User: How does this 64-residue minibinder sit on its target, a GH16 domain-containing protein from Gordonia otitidis?

Target: MSDGALVVTGDASGNSGGMAESGGGQKYGRWEICTRSPAAAPGYHAVALLWPDNNMWPIGGEVDFMEISDPARQSAEYNLHYGMFNSVESHRIEGDGTQWHAFAVNWTPSYIAVYVDGFEWARTTAVSKLPPWSMHLCLQLDNFGGNIAAGGKMYVDWARSYRP

Starting design: RRRRIFVVDDEEEAYDEILEAYQENIDDFIIELEGEYYLVVLERKANGIVRVNVRRLTPEEADR

Folding the sequences together gives this model.
Amino acid sequence: MSDGALVVTGDASGNSGGMAESGGGQKYGRWEICTRSPAAAPGYHAVALLWPDNNMWPIGGEVDFMEISDPARQSAEYNLHYGMFNSVESHRIEGDGTQWHAFAVNWTPSYIAVYVDGFEWARTTAVSKLPPWSMHLCLQLDNFGGNIAAGGKMYVDWARSYRP
Amino acid sequence: RRRRIFVVDDEEEAYDEILEAYQENIDDFIIELEGEYYLVVLERKANGIVRVNVRRLTPEEADR
Repeated sequence: MSDGALVVTGDASGNSGGMAESGGGQKYGRWEICTRSPAAAPGYHAVALLWPDNNMWPIGGEVDFMEISDPARQSAEYNLHYGMFNSVESHRIEGDGTQWHAFAVNWTPSYIAVYVDGFEWARTTAVSKLPPWSMHLCLQLDNFGGNIAAGGKMYVDWARSYRP
Repeated sequence: RRRRIFVVDDEEEAYDEILEAYQENIDDFIIELEGEYYLVVLERKANGIVRVNVRRLTPEEADR
């Protein structure tokens, strides 16, 4: 991921940006992102996620290790999409997402664990829920519809990946 | 027309068969897993996503 502060913007018309890790992904490992998200329209979610390299969904999984749906950005979610029917495991942590925080995910053959500022706050240990193939980091400001008039922004200071 | 049926022992094999089918440009087929039959239809979206649509077949549909 790039250095310095990047801005992902979503406008009132529903146009929004995102970025994807280049150079291929990996199976297992750790990803980290330092980010802050100002208050935004309810329809814009700030998301850091792992996406399957082969683009096959939902069987390839989707690991949203930071999703902030709260318009005041006062909580964050871990949402794990898995299985042939897009099952979802969800966890929520309270915290002021308008301030800089480091969000991370560890993915091993036996678990996924997610972190805020080094603190592990949720994990998935059911191996059947873990992604089956290589994944890569994506950063995006997702338009979920509804009220998007105020737009949204997501600032990214840095992003890092670590081999398993 | 008669769809290909891939018999698998577990979900891991099912996922591998679906990936192989995609790589071979087979986008409509059946997976048999633990006696249940699943219709799999692969859909290439404009944004590059490959949506894997899976529906369990009823006994009547599977008896075809």

Reply: It rests mostly on target loops, using helix 1 and strand 4. In the strand, V50 and V52 form backbone hydrogen bonds with target W57, and V50 also with N55. In the helix, Y15, I18, L19 and Y22 cover a largely hydrophobic surface including target M56, I59, M84 and W133. All structures and outcomes here are computed predictions, with nothing measured experimentally.

User: What happens with Y15L in helix 1 and V54A in strand 4?

Reply: Predicted binding is greatly reduced. L15 keeps target I59, P132 and W133 but loses M84, while A54 still meets M84 and F85. Shrinking both side chains may loosen the packing around M84, though neither swap is isolated. The starting design remains the reference, the best so far.

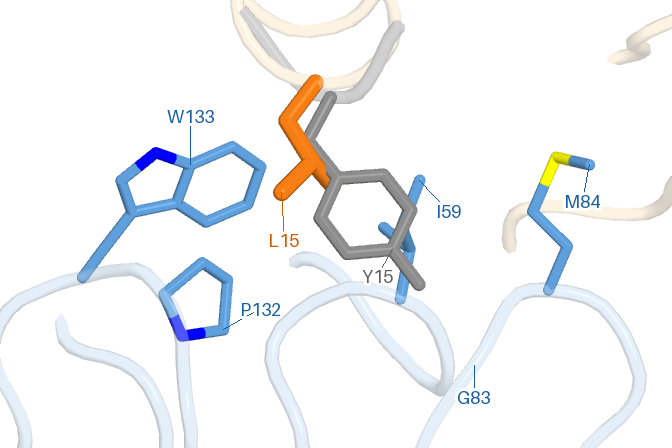
Y15L beside target I59, M84, P132 and W133, with the old side chain gray, the new one orange and target residues blue. These views use one predicted model apiece and draw its polar contacts as dashes; the discussion ignores those that don't recur across predictions.

User: And I18L in the helix with G48Q in strand 4?

Reply: This candidate is predicted to be highly damaging. In the reference, I18 rests on target I59 and G48 grazes target N55. The variant cannot be placed reliably, so there are no new contacts to explain why.

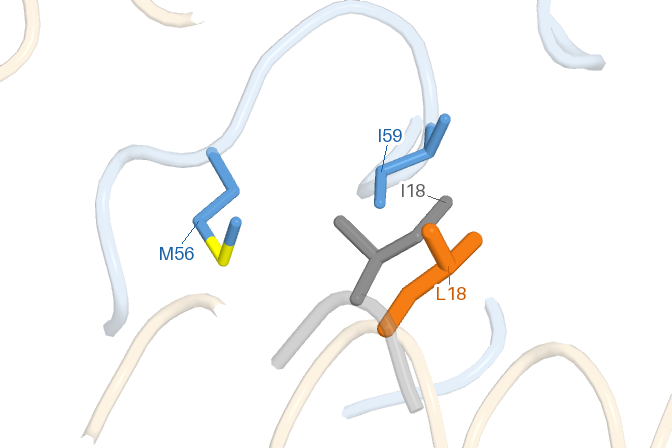
I18L near target M56 and I59, with the variant laid onto the reference's pose.

User: What about Y38R in strand 3 with V54G?

Reply: The modelled interaction gets weaker. Binder position 38 shifts from target F85 to M84, and G54 hardly reaches either, where valine contacted both. Binder R56 now meets F85, but probably cannot replace the lost hydrophobic packing.

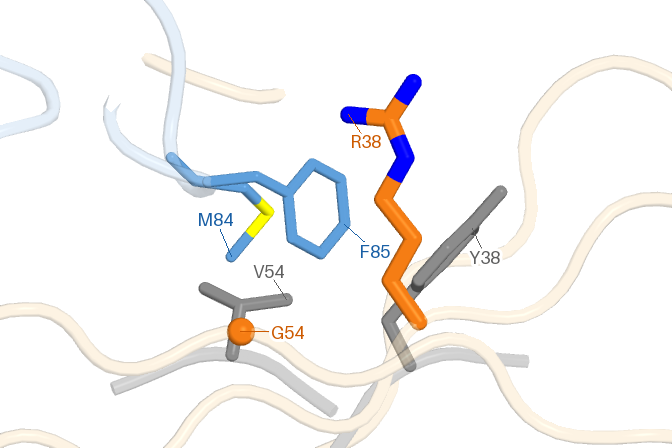
V54G and Y38R beside target M84 and F85.

User: How does Y15I fare alone?

Reply: Predicted binding is improved, and this becomes the reference. I15 keeps target I59 and W133 while giving up M84 and P132. Binder E11 and A14 now settle against M84, with E11 hydrogen bonding to its backbone. A purely hydrocarbon side chain may suit this greasy patch better than tyrosine with its polar hydroxyl.

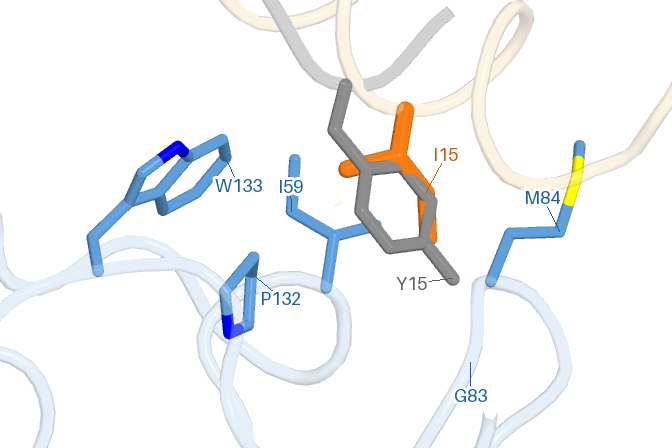
Y15I among target I59, M84, P132 and W133.

User: What do L19Y in the helix and I49K in strand 4 do?

Reply: They are predicted to stabilize the complex, and both are carried forward. L19 touched only target W133 in the reference, whereas Y19 spans N54, M56 and W133. K49 lies against target W51, as isoleucine did. The ring's wider reach is a plausible cause, but lysine could contribute too.

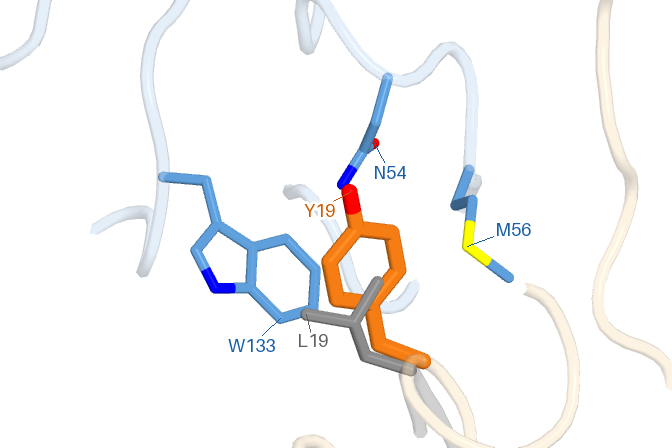
L19Y beside target N54, M56 and W133.

User: And two charge reversals in the helix, E12R and E17K?

Reply: The modelled interaction gets stronger, making this candidate the reference. E12 had no lasting contact, but R12 leans on target P132, and binder I18 gains target M84. Position 17 stays off the interface. R12 also approaches the positive target K27, so simple charge pairing does not explain the gain.

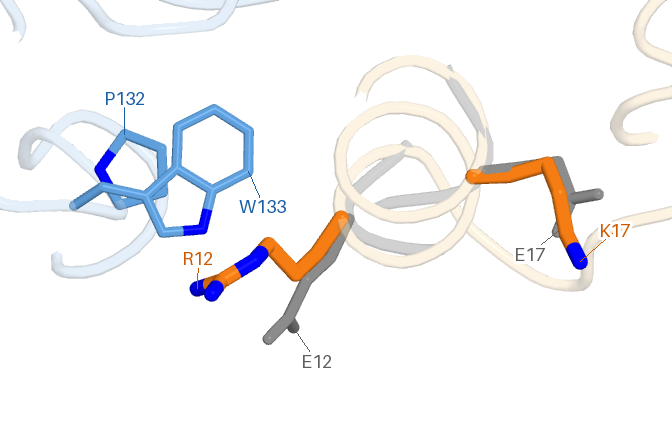
E12R and E17K, shown with target P132 and W133.

User: What if I18F and V54F go in together?

Reply: The pair is predicted to be strongly deleterious. I18 fitted against target I59 and M84, and V54 against M84 and F85, but no dependable binding pose emerges with the rings. One or both may be too bulky.

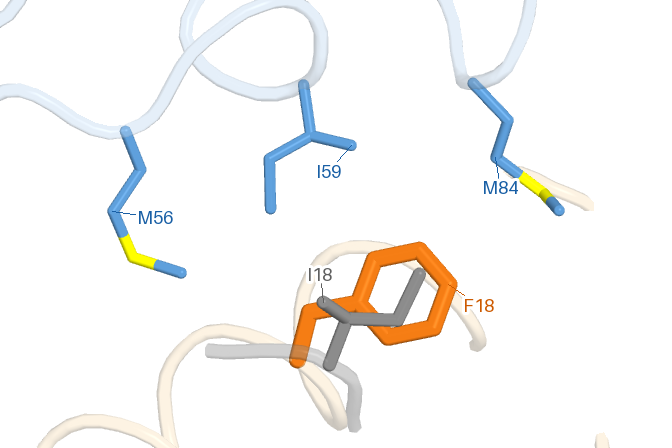
I18F near target M56, I59 and M84.

User: How about R12K and D16N, both in the helix?

Reply: Predicted binding is essentially unchanged, so the reference stays. K12 loses arginine's contact with target P132 but also its closeness to K27, effects that may cancel. N16 only brushes target W133, as aspartate did.

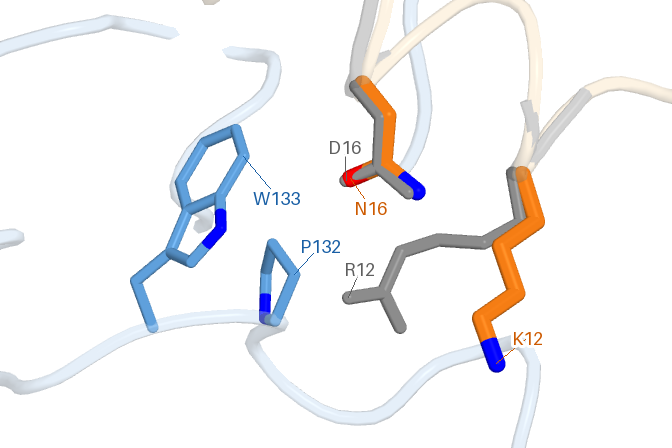
R12K and D16N near target P132 and W133.

User: What does I15F do?

Reply: It is predicted to be neutral, and I15 is retained. F15 adds target G83, M84 and P132 to I59 and W133, while binder R12 and D16 gain hydrogen bonds to the P132 backbone and W133, respectively. However, binder E11 and A14 lose their hold on M84. The ring seems to trade one set of contacts for another.

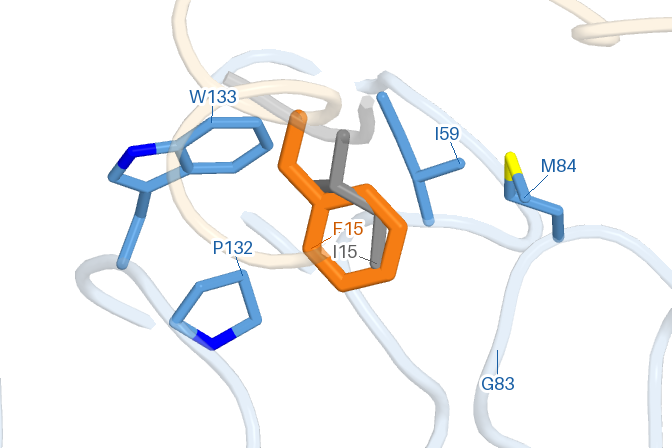
I15F among target I59, G83, M84, P132 and W133.

User: And E11Y with I15G?

Reply: These swaps are predicted to destabilize the complex severely, leaving no trustworthy pose. Glycine removes the side chain that met target I59 and W133, and it tends to weaken helices. Replacing E11 may also cost the hydrogen bond to target M84.

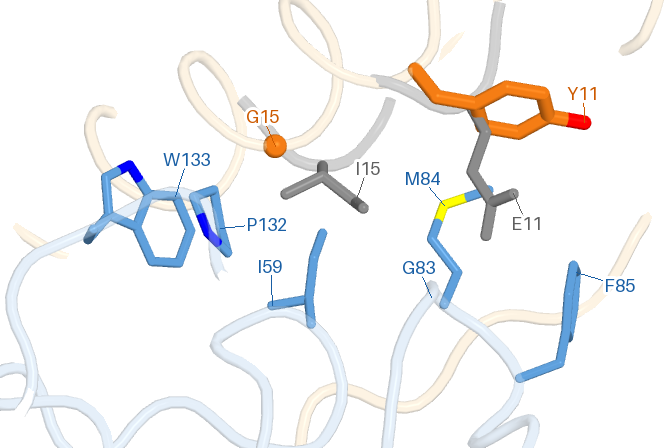
E11Y and I15G with target I59, M84, F85 and W133.

User: What comes of Y19F and A21L in the helix?

Reply: They are predicted to be tolerated, without displacing the reference. F19 covers target N54, M56 and W133 just as tyrosine does, suggesting that the hydroxyl is dispensable. Binder position 21 makes no persistent contact with either side chain.

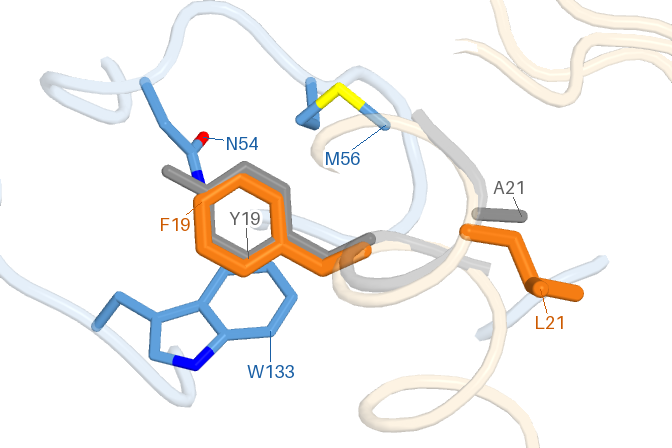
Y19F and A21L, shown with target N54, M56 and W133.

User: How does a candidate with I18D and Y19I fare?

Reply: The modelled interaction gets much weaker, and the binder's placement becomes uncertain. Aspartate puts a charge where I18 met the hydrophobic target I59 and M84, which is probably costly. Isoleucine may also fail to span target N54, M56 and W133 as Y19 did.

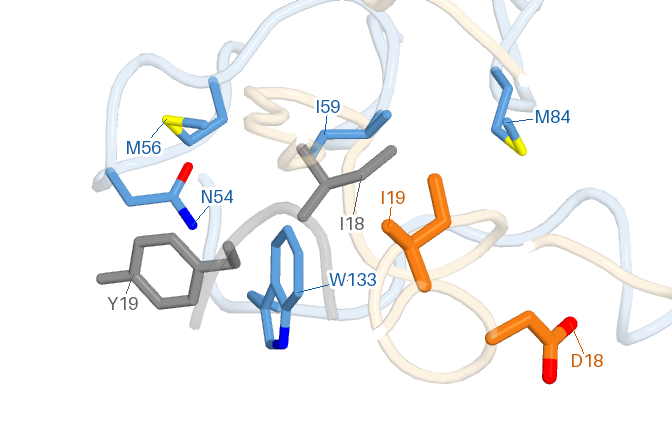
Y19I and I18D near target N54, M56, I59, M84 and W133, with the variant laid onto the reference's pose.

User: What about K49F and V50S in strand 4?

Reply: Predicted binding is reduced. The contacts do not show why: F49 keeps target W51 and adds W57, while S50 preserves the backbone bonds to N55 and W57 and the contact with M56. Serine may be a poorer partner for methionine and a poorer strand former than valine, but K49F could also be responsible.

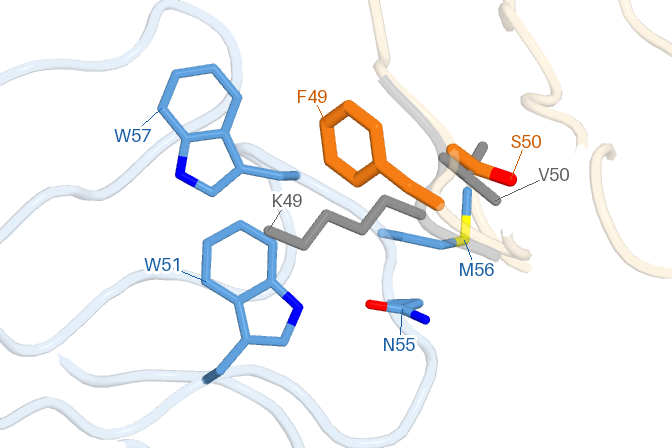
V50S and K49F beside target W51, N55, M56 and W57.

User: And I15V, with V41I in strand 3?

Reply: This combination is predicted to be neutral and is not kept. V15 holds the same target I59 and W133 as isoleucine, so a smaller branched side chain appears sufficient. Binder position 41 has no steady partner on the target before or after.

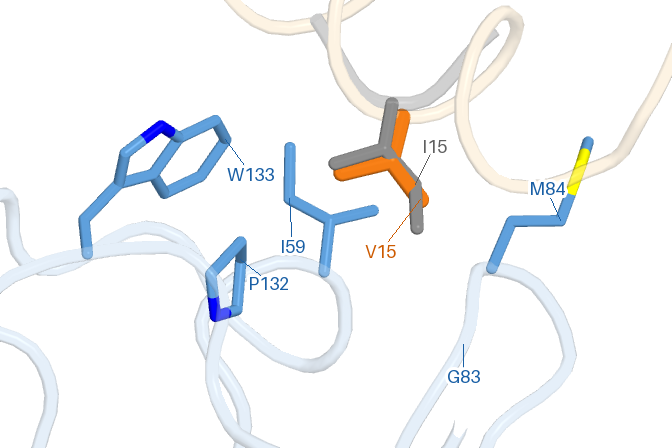
I15V among target I59, M84, P132 and W133.

User: What happens with I18A and Y19R?

Reply: Together they are predicted to be deleterious. A18 only skims target M56 and I59, where isoleucine sat against I59 and M84. R19 keeps target M56 and W133 but loses N54. The strand loosens too, with G48 losing a backbone hydrogen bond to target N55 and V52 its packing against W57. Thinner hydrophobic cover from the helix may unsettle both parts.

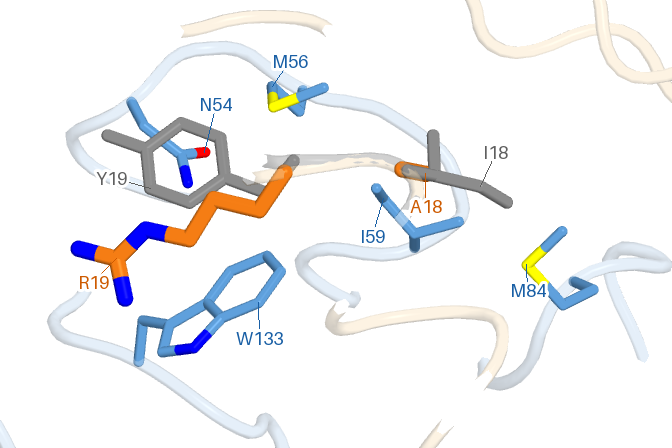
Y19R and I18A beside target N54, M56, I59, M84 and W133.

User: How about R12D with G48W?

Reply: The modelled interaction weakens. D12 gives up the contact with target P132, and W48 merely grazes target N55, to which glycine made a backbone hydrogen bond. Binder I18 also loses target M84. Glycine may permit a backbone shape that larger residues resist, though the two swaps cannot be separated.

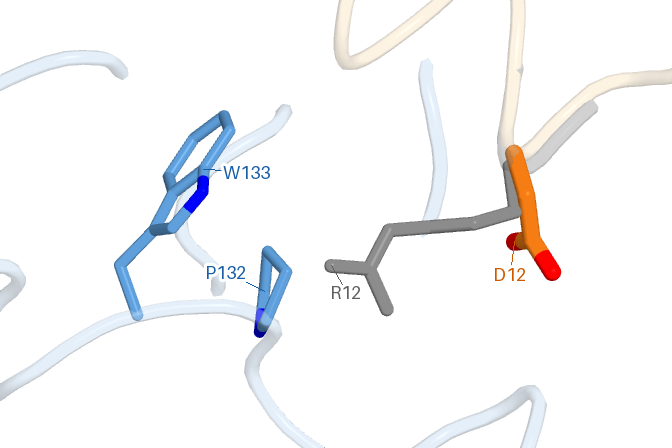
R12D near target P132 and W133.

User: And D16T with Y38W?

Reply: Predicted binding is about the same, and the reference stands. W38 lies against target F85 as tyrosine did, so either ring seems to serve. T16 drops a marginal contact with target W133. Elsewhere, gains such as binder E11 on target F85 may offset losses such as binder R12 on target P132.

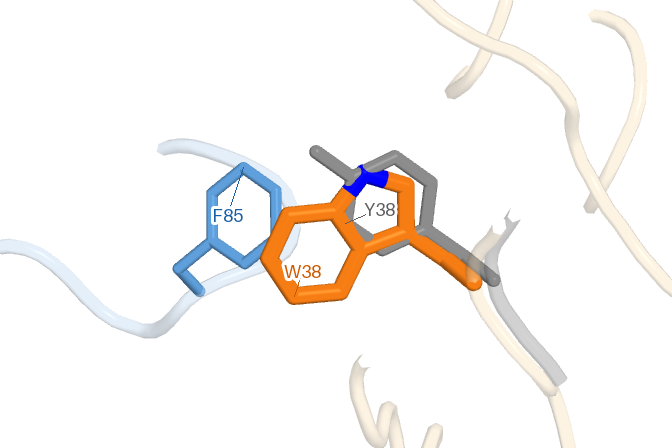
Y38W beside target F85.

User: Which design comes out best overall?

Reply: The one carrying E12R, Y15I, E17K, L19Y and I49K. Its predicted binding is greatly improved over the start, and its interface is modelled with confidence.

Final design: RRRRIFVVDDEREAIDKIYEAYQENIDDFIIELEGEYYLVVLERKANGKVRVNVRRLTPEEADR

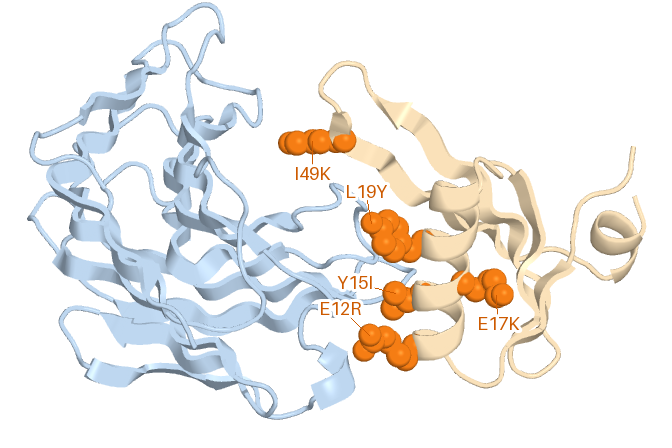
The final complex, with the target pale blue, the binder pale orange and side chains that differ from the start as orange spheres.

User: What does this target want from a binder?

Reply: The predictions favor a hydrophobic helix face beside a strand that hydrogen bonds to the target's backbone. On the helix, that means a nonpolar residue at 15 against target I59 and W133, with isoleucine, valine and phenylalanine all serving. It also means isoleucine at 18 against I59 and M84, and an aromatic ring at 19 across N54, M56 and W133. Binder E11 bonds to the target M84 backbone, and positive residues at 12 and 17 are favored as a pair over glutamates.

On the strand, the favored design keeps G48, V50 and V52 along target N55 to I59, K49 on W51, and V54 on M84 and F85, with an aromatic residue at binder position 38 also covering F85.

The predictions disfavor candidates that replace I18, G48 or V54, put glycine at 15, or put serine at 50. Each of those changes came with a second swap, so they are cautions rather than isolated effects.